# Nanobody replacements against a Knr4/Smi1-like protein

The target is a Knr4/Smi1-like domain-containing protein from Kineococcus radiotolerans.

Target sequence: MNRYTTSKLPGGRVDAKRLTSALARLEHHLTTQAPQIARGLRPPIEVETLPANDYRPELPLPEEVRIWFAWHDGMTDDPAFRLPSGYSPLPWKYAVKLTDMLTEPNRPDGLAQPGPSMLTLMNVATSYLMVDCNVSPGTVTPVRHWNTHEMATWPGVFAPSLTETVELWNRLLVRGAYRWDADGDDWAADVPVHLTTYGLTQI

Starting nanobody, numbered sequentially along the chain: QVQLVESGGGLVQSGDSLRLSCTASGRTFRIFFMGWYRQAPGKRRELVADIIRDGITKYADSVKGRFTISRDNTKDTVYLQMNSLKPEDTAVYYCNAEPINDWGDYWGKGTQVTVSS

Backbone model:
């Protein structure tokens, strides 16, 4: 059961400055190309100040997740505000609610469930990017892809870390493979589908 | 700015079915979570069913297998098909919608469902 294993990936150490810089660079691209999208980013939160035990108190939040929400508490969902990758970051409140719904045991629809250590950070249509919170302190968090309409034949690993996810997006923006289409009022992508959907692990 | 209008409630006999609907109007933004809650006299409001935009659902244990939630995103409408109704299902049923924003969520006025023995 590769996408839900409790064994940890051999992960790098969190480099907080590396992730913070990648997020700042991403926001610079948003502000420069599509300021309305940048304005859709919600104010940051300190998730350790929330009643974290209201959701899954047995899973301490990984450092990359804390940095992610300290950057911004997701995006508004009106209009279809999303990052160049097409994913809309979820506010913490809804990331938690959505994860609870996606991991509901004994689902009547019969869909495969994400593992119990997952936290959903963002979605587009029926696709979700999740992080595996079952990591040792100071270890990066693997990013996994999950889709409600595909009985996945892939392992569902998107990237080894949230840091590498954001850096991938920045590289695609620099190369012009992601860019804002002002006439269409949406992001355009000139990338193989597997990079958008399956990330680094399917190249 | 979002108004929710429920319909389909009424008085039915035990074992009957009802279909509730709730339509959101007002702003043109997309509503991510929609759901149904109910409140019987003297009790707290409780979740009946939730549904997200892509069709993933969650049900209260007391209604699993009997109730089905669905939504039509082109009409911003959520439905609750209630089969095999029991007197315990008697309550005011409220539609709920949650856009992803700082303004909280929206509630309908409720529709009465009464199930006689």
């Amino acid at each position: 059961m590769n996408r839900y294993t409790t064994s940890k990936l051999p992960g790098g150490r969190v480099d907080a400055k590396r992730l913070t810089s990648a997020l700042a660079r991403l926001e610079h691209h948003l502000t420069t190309q599509a300021p309305q999208i940048a304005r859709g980013l919600r104010p940051p939160i300190e998730v350790e100040t929330l009643p974290a035990n209201d959701y899954r108190p047995e899973l301490p939040l990984p450092e990359e997740v804390r940095i992610w929400f300290a950057w911004h508490d997701g995006m508004t969902d009106d209009p279809a505000f999303r990052l160049p990758s097409g994913y809309s970051p979820l506010p913490w409140k809804y990331a938690v609610k959505l994860t609870d719904m996606l991991t509901e045991p004994n689902r009547p629809d019969g869909l495969a469930q994400p593992g119990p250590s997952m936290l959903t950070l963002m979605n587009v249509a029926t696709s979700y990017l999740m992080v595996d919170c079952n990591v040792s302190p100071g270890t990066v968090t693997p990013v996994r892809h999950w889709n409600t309409h595909e009985m996945a034949t892939w392992p569902g690993v998107f990237a080894p870390s949230l840091t590498e996810t954001v850096e991938l997006w920045n590289r695609l923006l620099v190369r012009g493979a992601y860019r804002w289409d002002a006439d269409g009022d949406d992001w355009a992508a000139d990338v193989p589908v597997h990079l958008t959907t399956y990330g680094l692990t399917q190249i | 700015q979002v108004q929710l209008v429920e319909s389909g409630g009424g008085l039915v006999q035990s074992g009957d079915s009802l279909r509730l609907s709730c339509t959101a109007s007002g702003r043109t933004f997309r509503i991510f979570f929609m759901g149904w809650y109910r409140q019987a006299p003297g009790k707290r409001r409780e979740l009946v069913a939730d549904i997200i935009r892509d069709g993933i659902t969650k049900y209260a244990d007391s209604v699993k297998g009997r109730f089905t939630i669905s939504r039509d995103n082109t009409k911003d409408t959520v439905y609750l098909q209630m089969n095999s109704l029991k007197p315990e299902d008697t309550a005011v049923y409220y539609c709920n919608a949650e856009p992803i924003n700082d303004w909280g969520d929206y509630w309908g006025k409720g529709t009465q469902v009464t199930v006689s023995s």

Every structure and outcome here is a computed prediction, not a laboratory measurement.

## Step 1: D50G + Y59K

Against the starting design, our first template, D50G + Y59K is predicted to give a poorer binder. In the template's CDR2, D50 forms a salt bridge with target K97 and packs against target M101, while Y59 rests on target P108. The variant has no reliable pose. Losing the acid or the ring could be responsible.

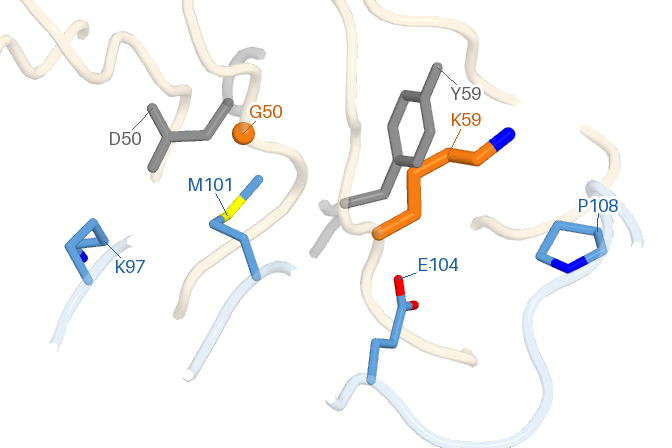
D50G + Y59K near target K97, M101, E104 and P108, with old side chains gray, new ones orange and target residues blue. These views use one predicted model apiece and draw its polar contacts as dashes; some don't hold up in repeat predictions, and the text doesn't count them.

## Step 2: D54L + K58N

The modelled interface for D54L + K58N is likely worse than the template's. In CDR2, D54 hydrogen-bonds to target Y128 and T148, and K58 pairs with target D100 and E104. Leucine's side chain cannot hydrogen-bond and asparagine is uncharged, so either may explain why no convincing pose emerges.

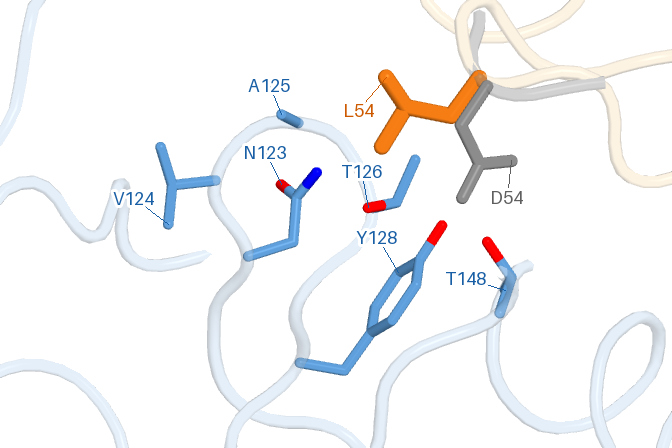
D54L, laid onto the earlier pose, near target T126, Y128 and T148.

## Step 3: F29S

Following F29S, the binder is expected to bind more tightly, and it becomes the template. F29 in CDR1 only grazes target D77 and D78, and serine makes no lasting contact. Elsewhere, binder R30, I56 and T57 gain contacts with target D77, L111 and D109, respectively, while binder P99 loses a backbone hydrogen bond to target Y94. The benefit appears indirect.

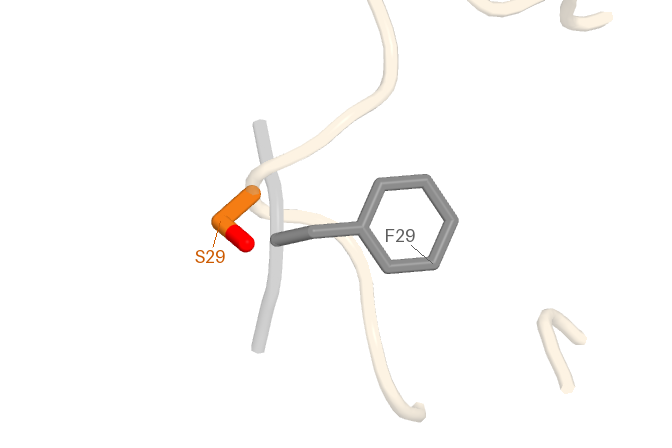
F29S, with the old binder laid onto the new pose and no target residue close enough to draw.

## Step 4: W103V

W103V is predicted to improve on the template and is carried forward. The CDR3 tryptophan just brushes target D77, valine has no persistent contact, and binder R30 loses its hydrogen bond to the target D77 backbone. These contacts do not explain the gain.

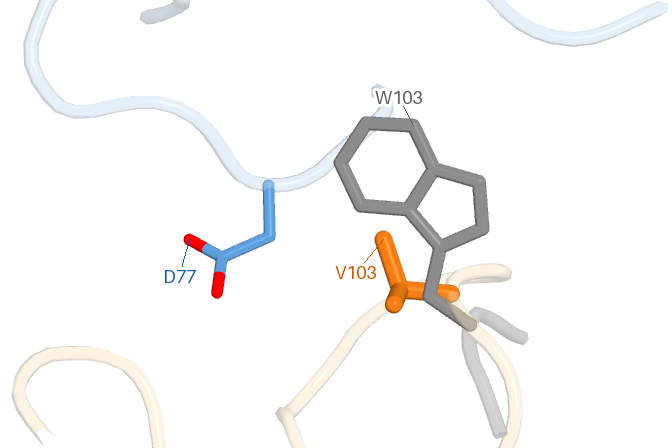
W103V beside target D77.

## Step 5: I52V + E98K

With I52V + E98K, the computed interface is likely far worse than the template's. I52 in CDR2 packs against target L98 and M101, while E98 in CDR3 hydrogen-bonds to target Y94 and pairs with target K97. No dependable pose remains. Placing lysine opposite lysine is a plausible cause, but the shorter valine may also contribute.

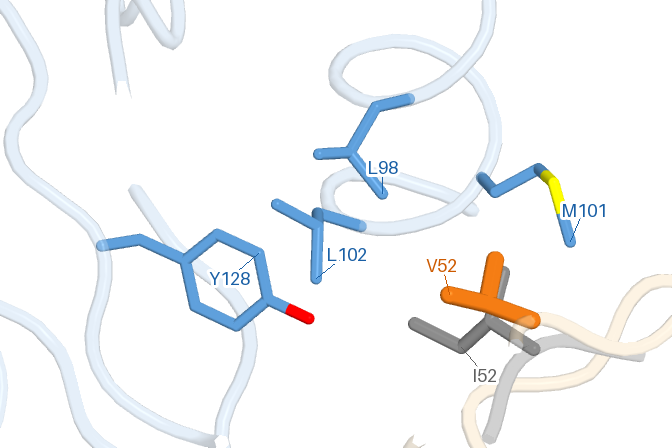
I52V near target L98, M101, L102 and Y128.

## Step 6: F32L + N101F

After F32L + N101F, binding is predicted to be much weaker. F32 in CDR1 lies against target L98, and N101 in CDR3 hydrogen-bonds to target D77. The variant finds no settled pose. It both removes a ring from a hydrophobic contact and adds one beside an acid, and the two effects cannot be separated.

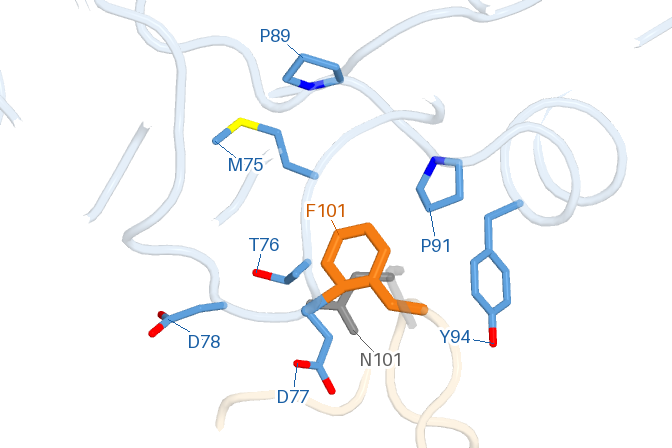
N101F near target M75, T76, D77 and Y94.

## Step 7: G104E + D105E

Against the template, G104E + D105E is predicted to give a far better binder, and both replacements are kept. Neither CDR3 position held a steady contact before. Now binder E104 makes a backbone hydrogen bond to target Y94, and binder E105 and E98 both form salt bridges with target K93, although binder D102 loses its bridge to target R42. Glutamate's extra reach may help at 105, but neither replacement is tested alone.

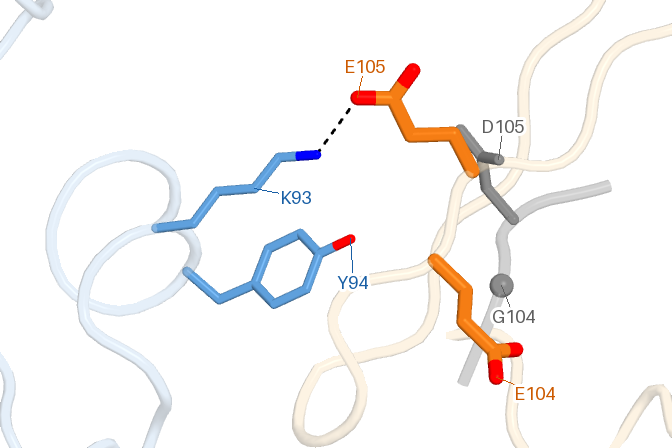
G104E + D105E beside target K93 and Y94.

## Step 8: G55F

The predicted interface for G55F is likely far worse than the template's. G55 in CDR2 lightly touches target D109 and L111, whereas phenylalanine makes no stable contact. Binder T57 loses its hydrogen bonds to target D109, and binder I56 leaves target M101. The loop may need glycine's small size or backbone freedom.

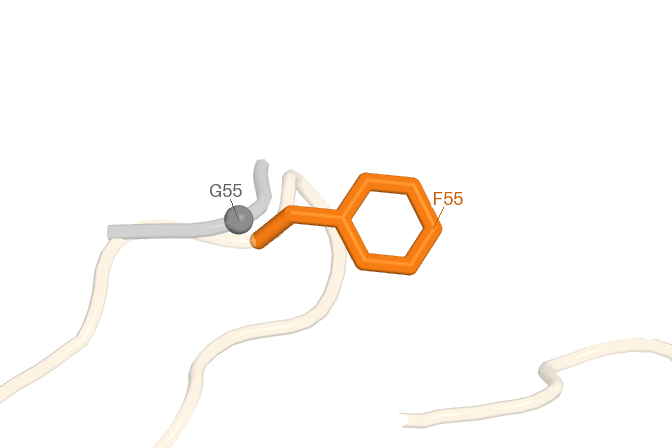
G55F, with no target residue close enough to draw.

## Step 9: E98L

Following E98L, the binder is expected to bind much less tightly. Leucine still packs against target Y94, but gives up glutamate's hydrogen bond to that residue and its salt bridges with target K93 and K97. Binder E104 also loses its backbone bond to target Y94. Together with step 5, this suggests that position 98 needs its negative charge.

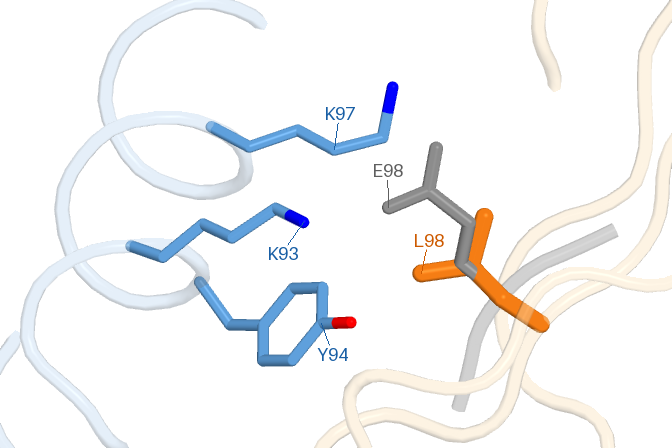
E98L beside target K93, Y94 and K97.

## Step 10: F32L + G55N

F32L + G55N is predicted to leave a far poorer binder than the template. Binder F32 previously sat against target L98, and binder G55 skimmed target D109 and L111. Now no pose is trustworthy. Step 8 makes the loss of glycine a suspect, while F32L again appears only in a pair, so its own cost is unknown.

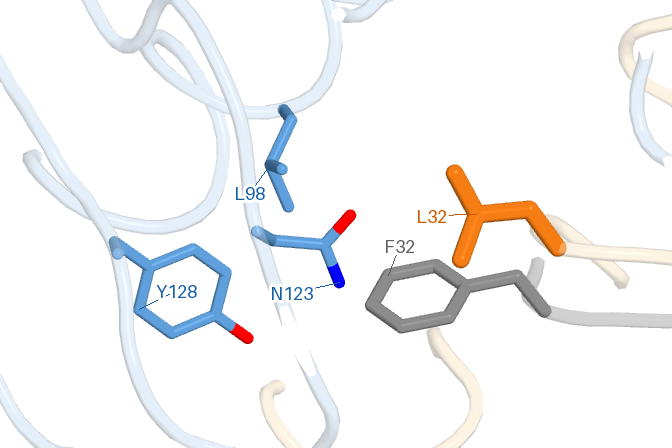
F32L near target L98, N123 and Y128.

## Step 11: P99V

With P99V, the modelled interface is likely far worse than the template's. P99 in CDR3 has only glancing contact with target D77 and Y94. Valine packs against target D77, but binder E104 loses its backbone bond to target Y94. Proline's rigid ring may matter mainly for shaping the loop.

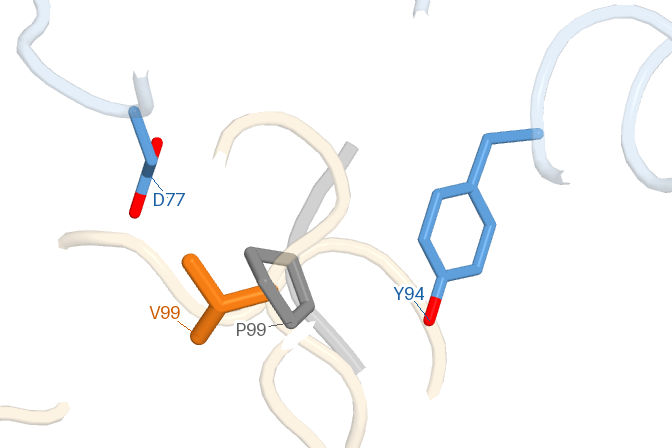
P99V beside target D77 and Y94.

## Step 12: I100F + N101G

After I100F + N101G, binding is expected to be much weaker. In CDR3, phenylalanine keeps isoleucine's packing against target L90 and N123 and adds contacts with target D77 and Y94. Glycine drops asparagine's hydrogen bonds to the backbone of target M75 and P89. Binder T57 also lets go of target D109, and binder E98 of target K93. The larger ring may shift the binder at the expense of these polar links.

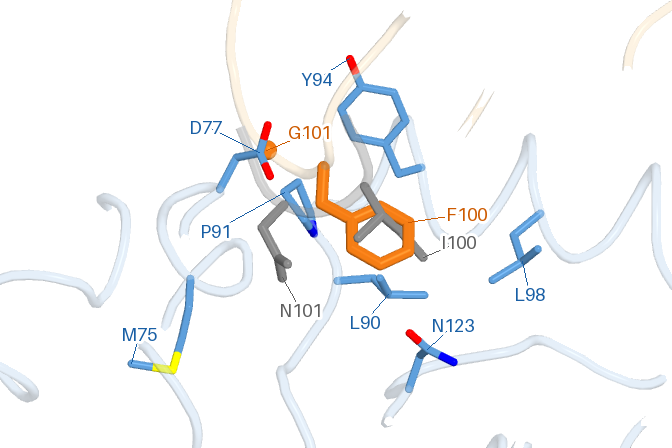
I100F + N101G near target M75, D77, L90, Y94 and N123.

## Step 13: N101G + E104I

Against the template, N101G + E104I is predicted to give a better binder, and it becomes the new template. Position 101 trades its bonds to target M75 and P89 for a backbone hydrogen bond to target D77, which binder I100 and D102 also gain. Binder I104 keeps the backbone bond to target Y94, so that bond does not need glutamate. N101G is shared with step 12, which casts suspicion on I100F there, although E104I could be supplying the gain here.

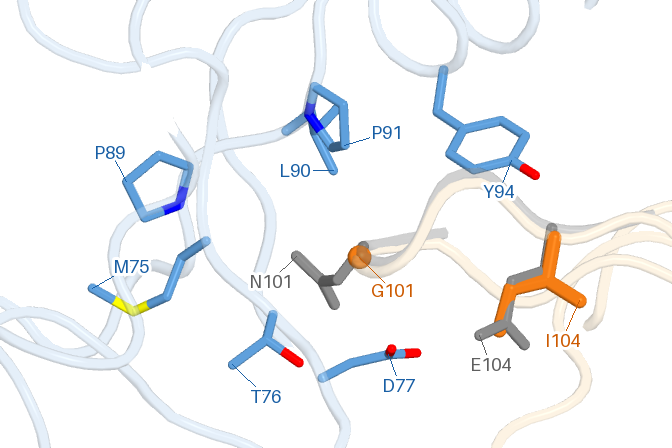
N101G + E104I near target M75, D77, P89 and Y94.

## Step 14: K58H

The computed interface for K58H is likely worse than the template's. K58 in CDR2 forms salt bridges with target D100 and E104. Histidine still packs against target M101, but offers only a hydrogen bond to target E104. As with asparagine in step 2, a shorter, largely neutral side chain seems a poor match for two acids.

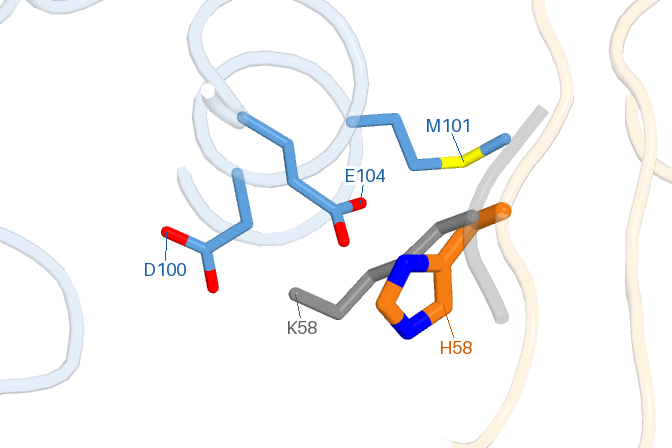
K58H beside target D100, M101 and E104.

## Step 15: P99I

Following P99I, the binder is predicted to bind less tightly. Like proline, isoleucine hardly meets target D77 and Y94. However, binder E98 loses its salt bridge with target K93, and binder I100 its backbone bond to target D77. As with valine, the cost probably comes through altered CDR3 geometry.

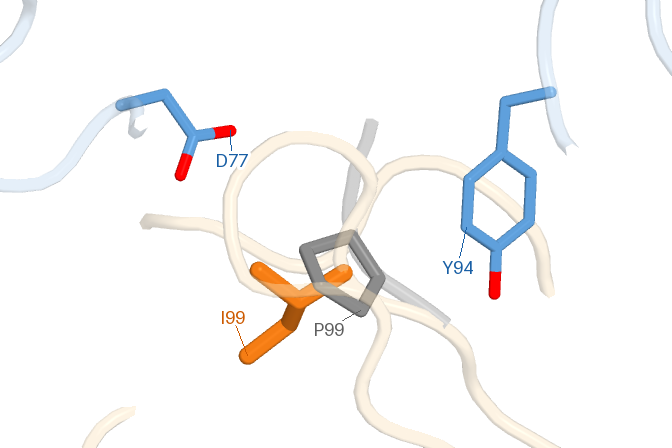
P99I beside target D77 and Y94.

## Step 16: G55D

G55D is predicted to leave a far poorer binder than the template. Where binder G55 sat lightly against target D109 and L111, aspartate yields no credible pose. Repulsion from target D109 is possible, but aromatic and neutral polar replacements also appear in much poorer variants, so a need for glycine itself is the simpler inference.

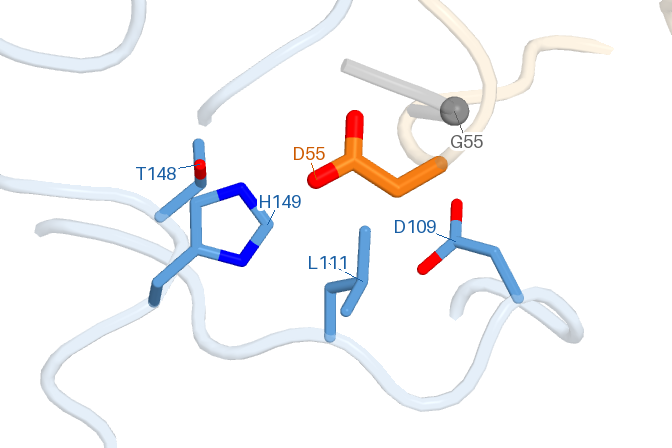
G55D, laid onto the earlier pose, near target D109, L111, T148 and H149.

## Final design

The best design comes from step 13 and carries F29S, N101G, W103V, G104I and D105E relative to the start. It is predicted to bind far better than the starting nanobody, with a confidently modelled interface.

Final sequence: QVQLVESGGGLVQSGDSLRLSCTASGRTSRIFFMGWYRQAPGKRRELVADIIRDGITKYADSVKGRFTISRDNTKDTVYLQMNSLKPEDTAVYYCNAEPIGDVIEYWGKGTQVTVSS

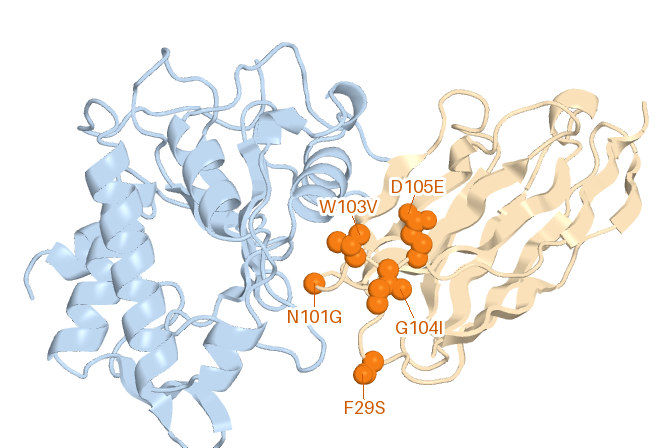
The final complex, with the target pale blue, the binder pale orange and side chains that differ from the start as orange spheres.

## What the predictions favor

The predictions favor hydrophobic packing surrounded by matched charges. Binder F32, F33, I52 and I56 together cover the target helix around Y94, L98, M101 and L102. That helix's K93 and K97 call for acids, supplied by binder D50, E98 and E105. Target D100 and E104 suit a long, positive side chain at binder position 58, supported by framework K64, while target D77 and D78 meet binder R27 and R30. Binder D54 and T57 add hydrogen bonds to target Y128 and D109, respectively. Among these contacts, single replacements directly support only binder E98 and K58.

Loop shape also appears to count. The predictions favor binder G55 and P99, smaller side chains in place of binder F29 and W103, and a CDR3 backbone that hydrogen-bonds to target D77 and Y94. They argue against removing paired charges, replacing that glycine or proline and, less certainly, enlarging binder I100.